Client: My target is a putative pyridoxamine 5'-phosphate oxidase domain-containing protein from Devosiaceae: MNDTPHAASGLARLARLANERQLPAVTSATDSSPPSLAVDGTPFIQMHDAATALLHCPVDQKVLLMEISPEIYFETDDMIGENAMLIRLDRIDDEELSLRLHDAWTYRAPSHLQP

The starting design is a 75-residue minibinder: MTREEEIKAIIREKLAEYKEEFYRNPTVESFREFLRLADTLRRALPPEFFDYEDKVYPDVFAEVERAYREALRRA

Modelled complex:
Amino acid sequence: MNDTPHAASGLARLARLANERQLPAVTSATDSSPPSLAVDGTPFIQMHDAATALLHCPVDQKVLLMEISPEIYFETDDMIGENAMLIRLDRIDDEELSLRLHDAWTYRAPSHLQP
Amino acid sequence: MTREEEIKAIIREKLAEYKEEFYRNPTVESFREFLRLADTLRRALPPEFFDYEDKVYPDVFAEVERAYREALRRA
Repeated sequence: MNDTPHAASGLARLARLANERQLPAVTSATDSSPPSLAVDGTPFIQMHDAATALLHCPVDQKVLLMEISPEIYFETDDMIGENAMLIRLDRIDDEELSLRLHDAWTYRAPSHLQP
Repeated sequence: MTREEEIKAIIREKLAEYKEEFYRNPTVESFREFLRLADTLRRALPPEFFDYEDKVYPDVFAEVERAYREALRRA
């Protein structure tokens, strides 16, 4: 069994949490680069490296998350002002990560899937 | 200051800012913006701060909601 941290392992964690949250229309893109979860074909989270994910989120949410929890959420200079941020997957617990997945799914899901 | 104290200070400062923005122009639109900003802040809190948010947020919300209801009654 291959238990070392890598992009496929991180994606498996994300997929499990999305399933536990019962997020509709989620697919895993393991054969694409980068590995990602998509809602109705639209990516909402992608693996950035073995321990980091890129999450699609509004800028005002990103700024608050980085201010409150800078040990988990960050951006690179090329992401400033963009509707995306990076998450240190080794710093975030499953409960908080599940909340971020749900938020990102909601942000990217087409209107007919929205409650 | 501890990490916990830093986060609590951020919550208080942001809620105070959102409240002041509403009071500058108390309309339906500014009340909706206050609700959006407060909700965005709440969703950014680490889960272990949900109890603190439950203690602090209702007081600020009740104050702003009262002012909003008074503005509506005059319109």

How does it sit?

Consultant: The structures and binding effects discussed here are all computed, with none measured. The binder lies against a mostly helical, acidic surface around the target's hydrophobic Leu64, Leu65 and Ile68. That patch is covered by binder Ile7, Ile10 and Lys14 in helix 1, Thr40, Leu41 and Ala44 in helix 2, and Pro46 in the following loop.

Around it, binder Arg3, Lys14, Arg36 and Arg43 form salt bridges with target Glu71, Glu67, Asp60 and Asp103, respectively. Pro47, in binder helix 3, rests against target Glu95 and Glu96.

Client: What does Tyr57→Phe do to the binder?

Consultant: It comes out ahead in the prediction and gives us the parent sequence, meaning the best design so far, on which each step builds. Neither ring at this helix 3 position steadily touches the target, so contacts don't explain the gain.

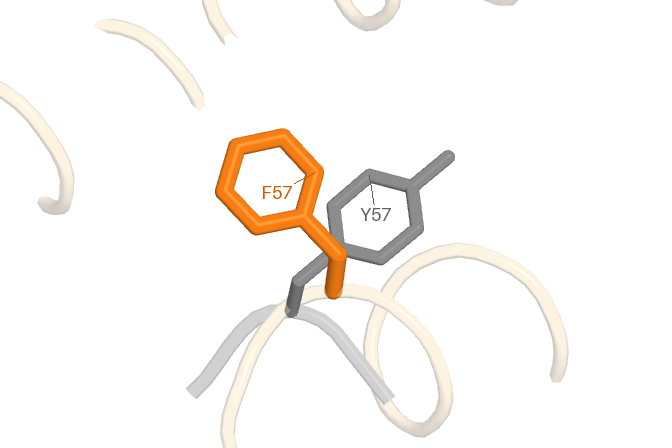
Tyr57→Phe, old side chain gray and new orange, with no target residue (blue in close-ups) near enough to draw. Only one of the repeated predictions is pictured each time, with dashes for its possible hydrogen bonds; the discussion ignores those that don't recur across predictions.

Client: And Thr40→Arg + Pro47→Glu?

Consultant: Computed binding goes down sharply. Thr40 lay against target Asp60, Gln61 and Leu64, and Pro47 against target Glu95, Glu96 and Leu99, but the variant cannot be placed reliably. The acidic neighbours may repel a glutamate, though either substitution could be responsible.

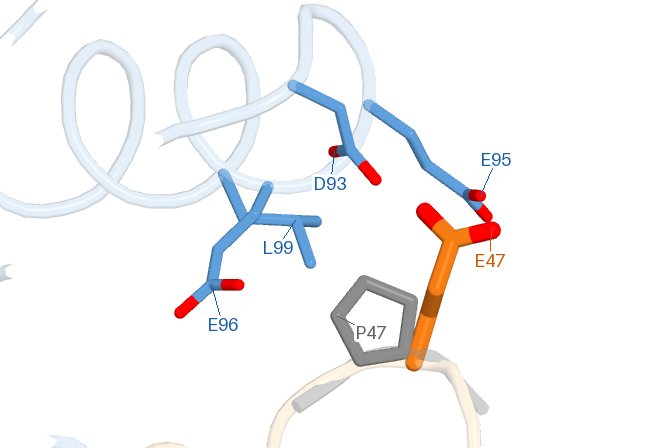
Pro47→Glu laid onto the parent's pose, near target Asp93, Glu95, Glu96 and Leu99.

Client: What about Arg3→Gly + Ala44→Thr?

Consultant: Predicted affinity is far lower, and the binding position becomes uncertain. Glycine cannot reproduce Arg3's salt bridge to target Glu71 or its hydrogen bond to the target's Ile68 backbone. Branched threonine may also crowd target Leu64 and Leu65, where alanine fitted.

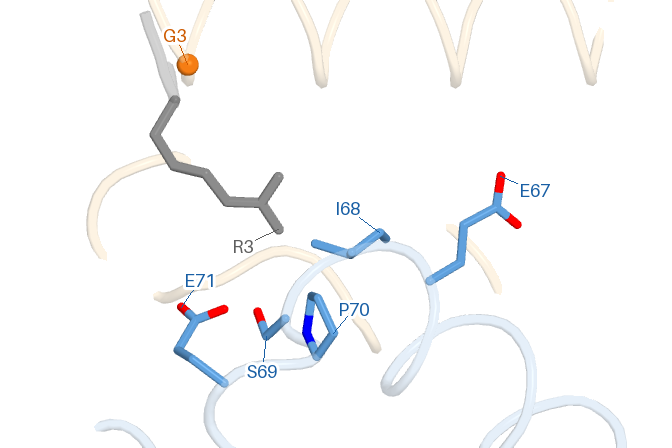
Arg3→Gly laid onto the parent's pose, beside target Glu67 through Glu71.

Client: How does Tyr18→Val + Phe50→Tyr fare?

Consultant: It comes out far behind in the prediction, with no dependable docking. Tyr18 in helix 1 only grazed target Leu64, while Phe50 in helix 3 met target Leu99. A hydroxyl might suit that leucine poorly, or valine might weaken the binder's helix.

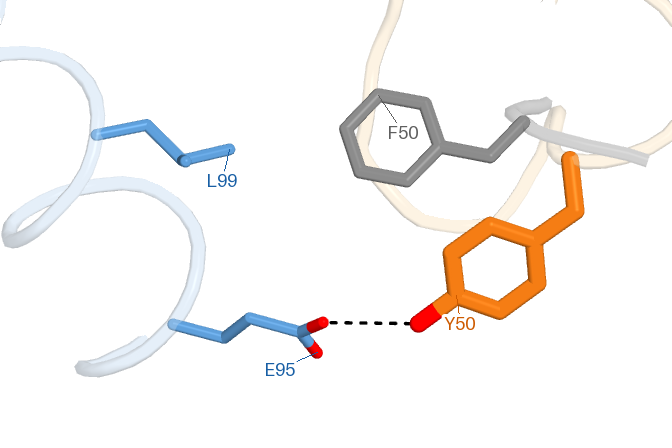
Phe50→Tyr with target Glu95 and Leu99.

Client: Suppose the step is Ala44→Ile alone.

Consultant: That is predicted to be strongly deleterious, and no convincing complex emerges. Alanine's methyl nestled against target Leu64 and Leu65, so the likely reading is that isoleucine is too bulky here, despite being hydrophobic.

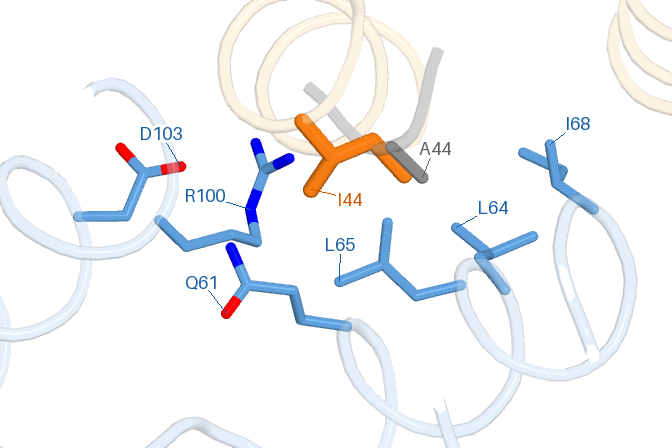
Ala44→Ile among target Gln61, Leu64, Leu65 and Ile68.

Client: What happens with Glu6→Arg + Phe61→Leu?

Consultant: Computed binding goes up greatly, and both join the parent sequence. Glu6 in helix 1 had no lasting contact, whereas arginine hydrogen-bonds to the backbone of target Glu67 and Ile68. Its positive charge plausibly suits this acidic surface too. Binder position 61, in helix 3, stays off the interface but may contribute indirectly.

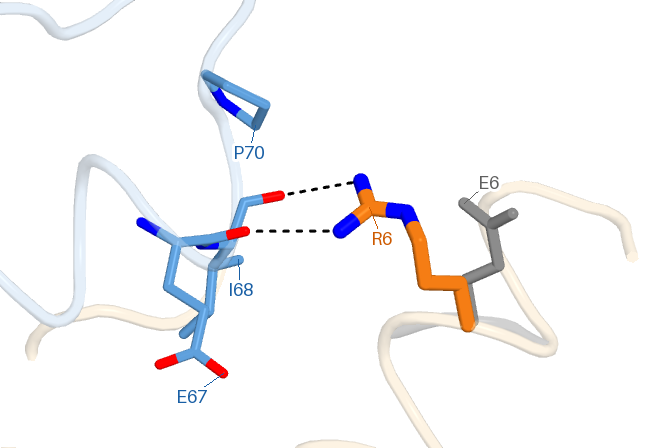
Glu6→Arg with target Glu67, Ile68 and Pro70.

Client: And Arg43→Asn + Ala44→Asp?

Consultant: Predicted affinity is much lower. Asn43 keeps a backbone hydrogen bond to target Arg100 but trades the salt bridge with target Asp103 for a hydrogen bond. Asp44 bonds to target Gln61, yet brings negative charge near that same Asp103, probably a repulsion. Binder Lys14 and Thr40 also lose packing.

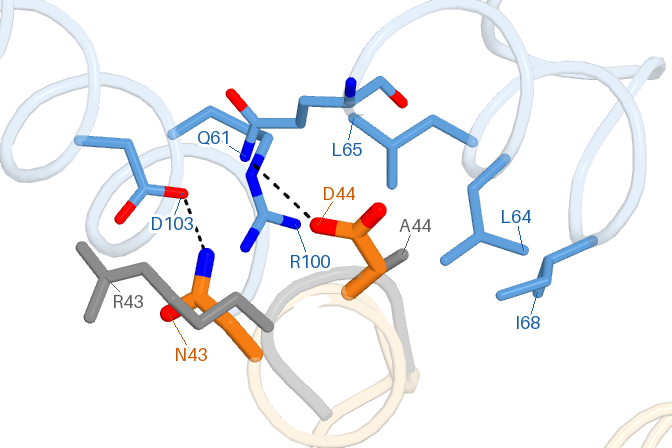
Arg43→Asn + Ala44→Asp with target Gln61, Leu64, Leu65, Arg100 and Asp103.

Client: What of Arg36→Leu + Pro46→Val?

Consultant: The pair falls well behind in the prediction. Leucine gives up helix 2's salt bridge to target Asp60, and valine meets target Glu96 where proline covered target Ile68. Either loss could matter, despite a new hydrogen bond from binder Arg3 to target Ser69.

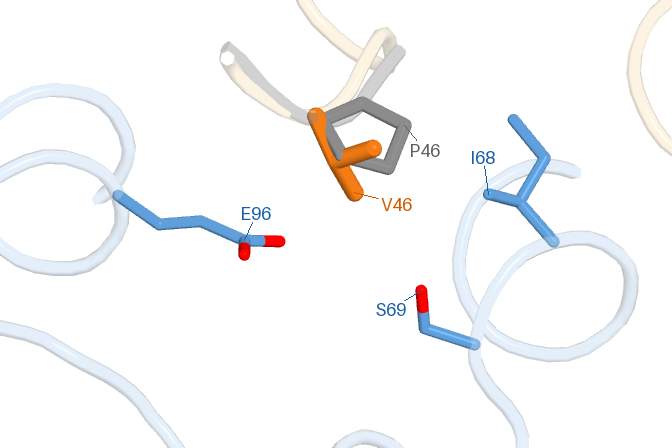
Pro46→Val with target Ile68, Ser69 and Glu96.

Client: How about Lys14→Tyr + Phe50→Leu?

Consultant: Computed binding drops steeply. Tyrosine still touches target Leu64 and hydrogen-bonds to target Glu67, but lacks lysine's charge pairing. The shorter Leu50 no longer reaches target Leu99, and binder Pro47 leaves target Glu96. The cost may be shared.

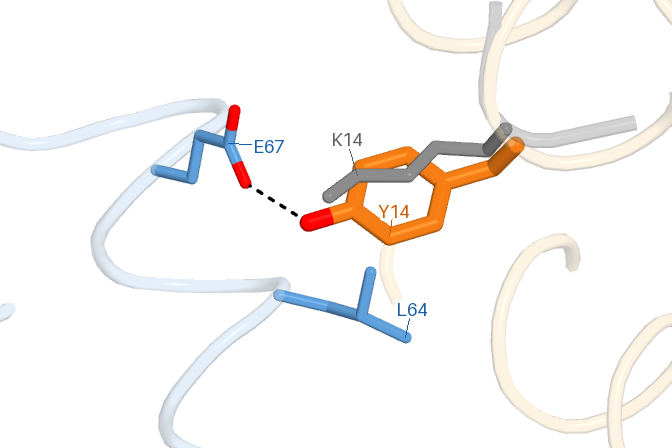
Lys14→Tyr with target Leu64 and Glu67.

Client: What does Pro46→Leu do by itself?

Consultant: It is predicted to be highly deleterious. Like valine, leucine contacts target Glu96 instead of Ile68, and binder Pro47 loses its hold on that glutamate. Proline's rigid ring probably shapes the loop to fit the hydrophobic patch.

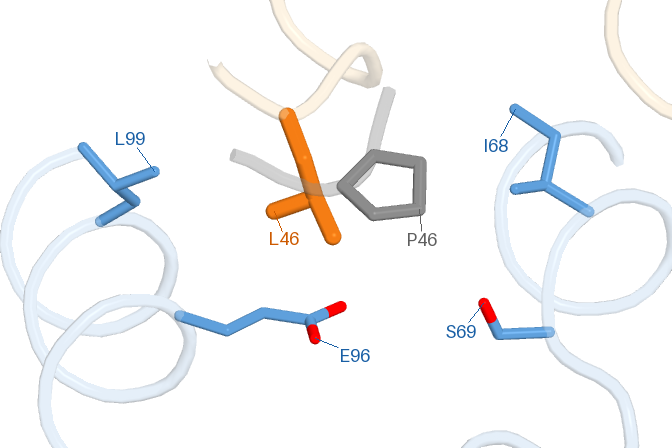
Pro46→Leu with target Ile68, Ser69, Glu96 and Leu99.

Client: And Leu41→His + Phe50→Leu?

Consultant: This step leaves predicted affinity far lower. Histidine still meets target Leu64, but a polar ring is presumably a poorer partner for it. Leu50 again misses target Leu99, and binder Thr40 parts from target Asp60.

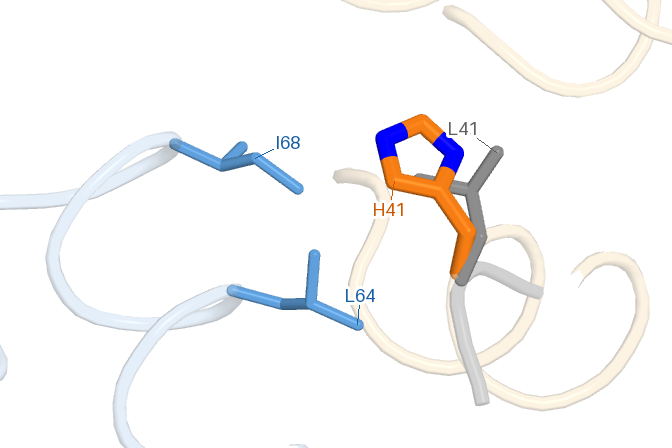
Leu41→His with target Leu64 and Ile68.

Client: What comes of Thr40→Ala + Glu53→His?

Consultant: Predicted affinity is higher, so both are carried forward. Ala40 exchanges threonine's packing for a backbone hydrogen bond to target Gln61, while binder Ile10, Lys14 and Leu41 lose some packing. Position 53 in helix 3 has no steady contact either way. Alanine's helix preference or the removal of negative charge might help, but contacts offer no clear explanation.

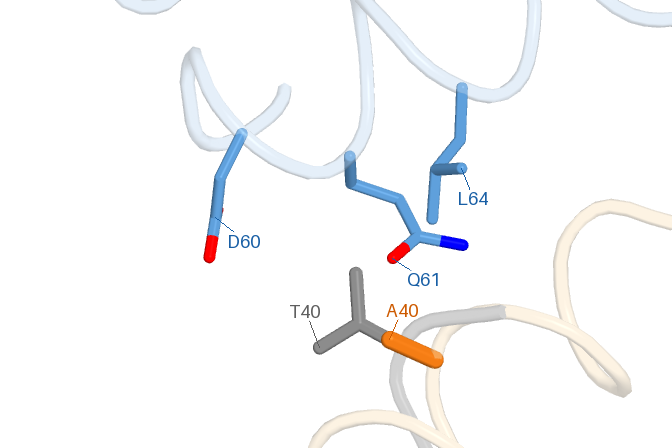
Thr40→Ala with target Asp60, Gln61 and Leu64.

Client: Then His53→Tyr?

Consultant: It is predicted to be neutral, and histidine stays. Neither residue engages the target, and binder Pro47 loses contact with target Leu99 at no evident cost.

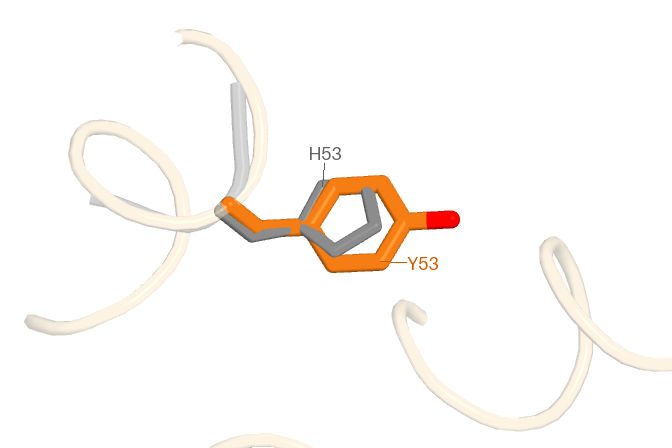
His53→Tyr, with no target residue close enough to show.

Client: What about Arg3→Glu + Ala40→Tyr?

Consultant: Computed binding goes down a long way. Glu3 loses the salt bridge to target Glu71 and merely brushes target Ile68. Tyr40 lies against target Pro58, Asp60 and Gln61, but binder Glu33 now approaches that aspartate. Poorer charge matching may outweigh the added packing.

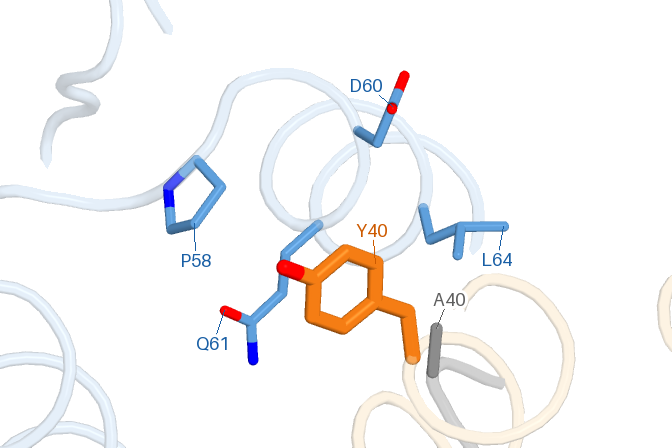
Ala40→Tyr with target Pro58, Asp60, Gln61 and Leu64.

Client: And Arg6→Asn + Ile10→Trp?

Consultant: That comes out far behind in the prediction. Tryptophan spreads from target Ile68 onto Leu64 and Glu67, hydrogen-bonding to the latter. However, Asn6 loses arginine's bonds to the target backbone, and binder Pro46 leaves target Ile68. The large ring apparently fails to compensate, and may itself intrude.

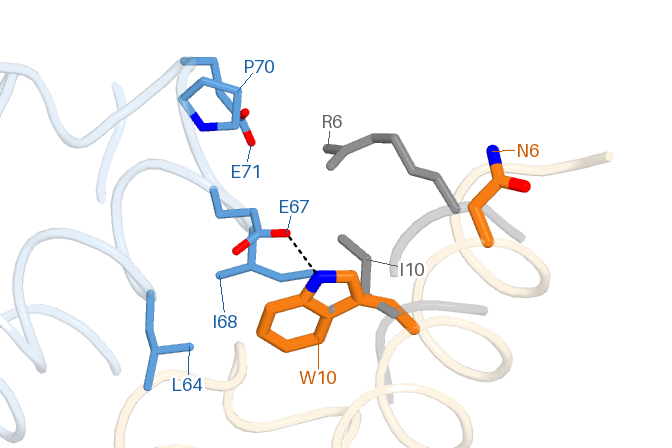
Arg6→Asn + Ile10→Trp with target Leu64, Glu67, Ile68, Pro70 and Glu71.

Client: How does Ala40→Ile + His53→Tyr compare?

Consultant: Computed binding is about level, so the parent sequence stands. Isoleucine restores threonine's contacts with target Asp60, Gln61 and Leu64, and binder Lys14 and Leu41 regain that leucine. Tyr53 stays clear of the target, and binder Pro47 loses target Leu99. The extra packing brings no apparent net gain.

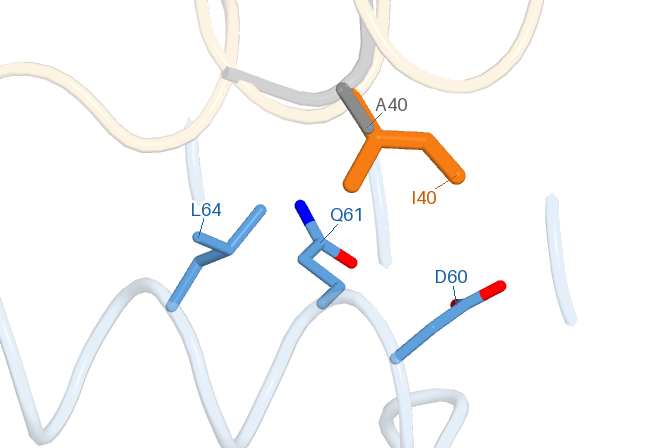
Ala40→Ile with target Asp60, Gln61 and Leu64.

Client: What follows from Ala44→Lys + Pro47→Arg?

Consultant: Predicted affinity is much lower. Arg47 trades proline's packing for salt bridges to target Asp93 and Glu95, and Lys44 touches target Gln61 as well as Leu64 and Leu65. But the binder shifts, perhaps to accommodate lysine, losing its Lys14 salt bridge and hydrogen bonds from Arg6 to target Ile68 and Ala40 to target Gln61.

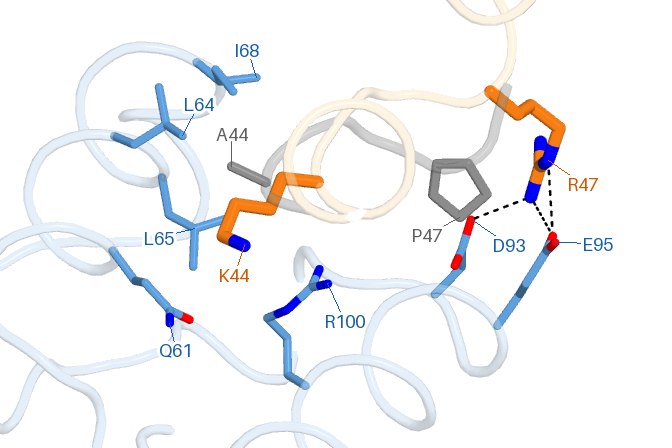
Ala44→Lys + Pro47→Arg with target Gln61, Leu64, Leu65, Asp93 and Glu95.

Client: And Phe31→Leu?

Consultant: The substitution is neutral in the prediction and is not kept. This helix 2 position makes no persistent target contact with either side chain.

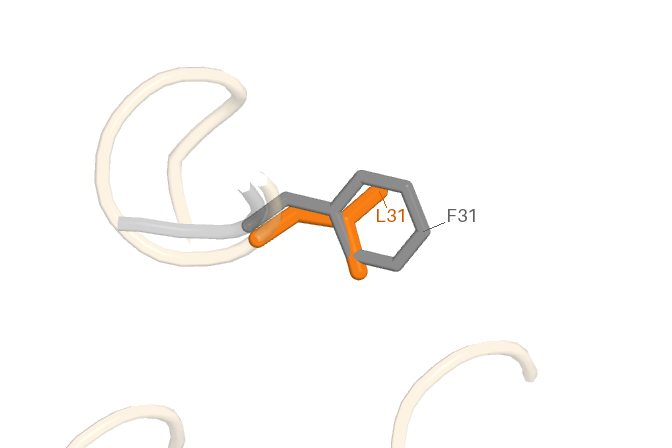
Phe31→Leu, with no target residue near enough to draw.

Client: Which design is best overall?

Consultant: The one carrying Glu6→Arg + Thr40→Ala + Glu53→His + Tyr57→Phe + Phe61→Leu. Its predicted affinity is far higher than the starting design's, and its interface is modelled with confidence: MTREERIKAIIREKLAEYKEEFYRNPTVESFREFLRLADALRRALPPEFFDYHDKVFPDVLAEVERAYREALRRA

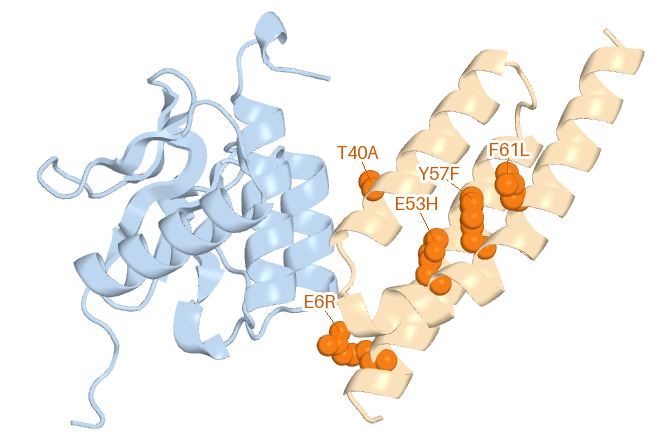
The final complex, target pale blue and binder pale orange, with side chains changed from the start as orange spheres.

Client: So what does this target want from a binder?

Consultant: The predictions favor a close-fitting hydrophobic centre ringed by positive charge. Binder Ile7, Ile10 and Pro46 cover target Ile68, little Ala44 fits target Leu64 and Leu65, and Pro47 and Phe50 meet target Leu99. Binder Arg3, Lys14, Arg36 and Arg43 pair with the target's acidic residues, while Arg6 bonds to its backbone. Binder positions 31, 40 and 53 tolerate some variation.

They disfavor enlarging binder Ala44 or replacing Pro46, the clearest warnings because single substitutions support them. Paired substitutions also argue against removing the basic residues, shrinking Phe50, or placing acidic side chains near the target's own.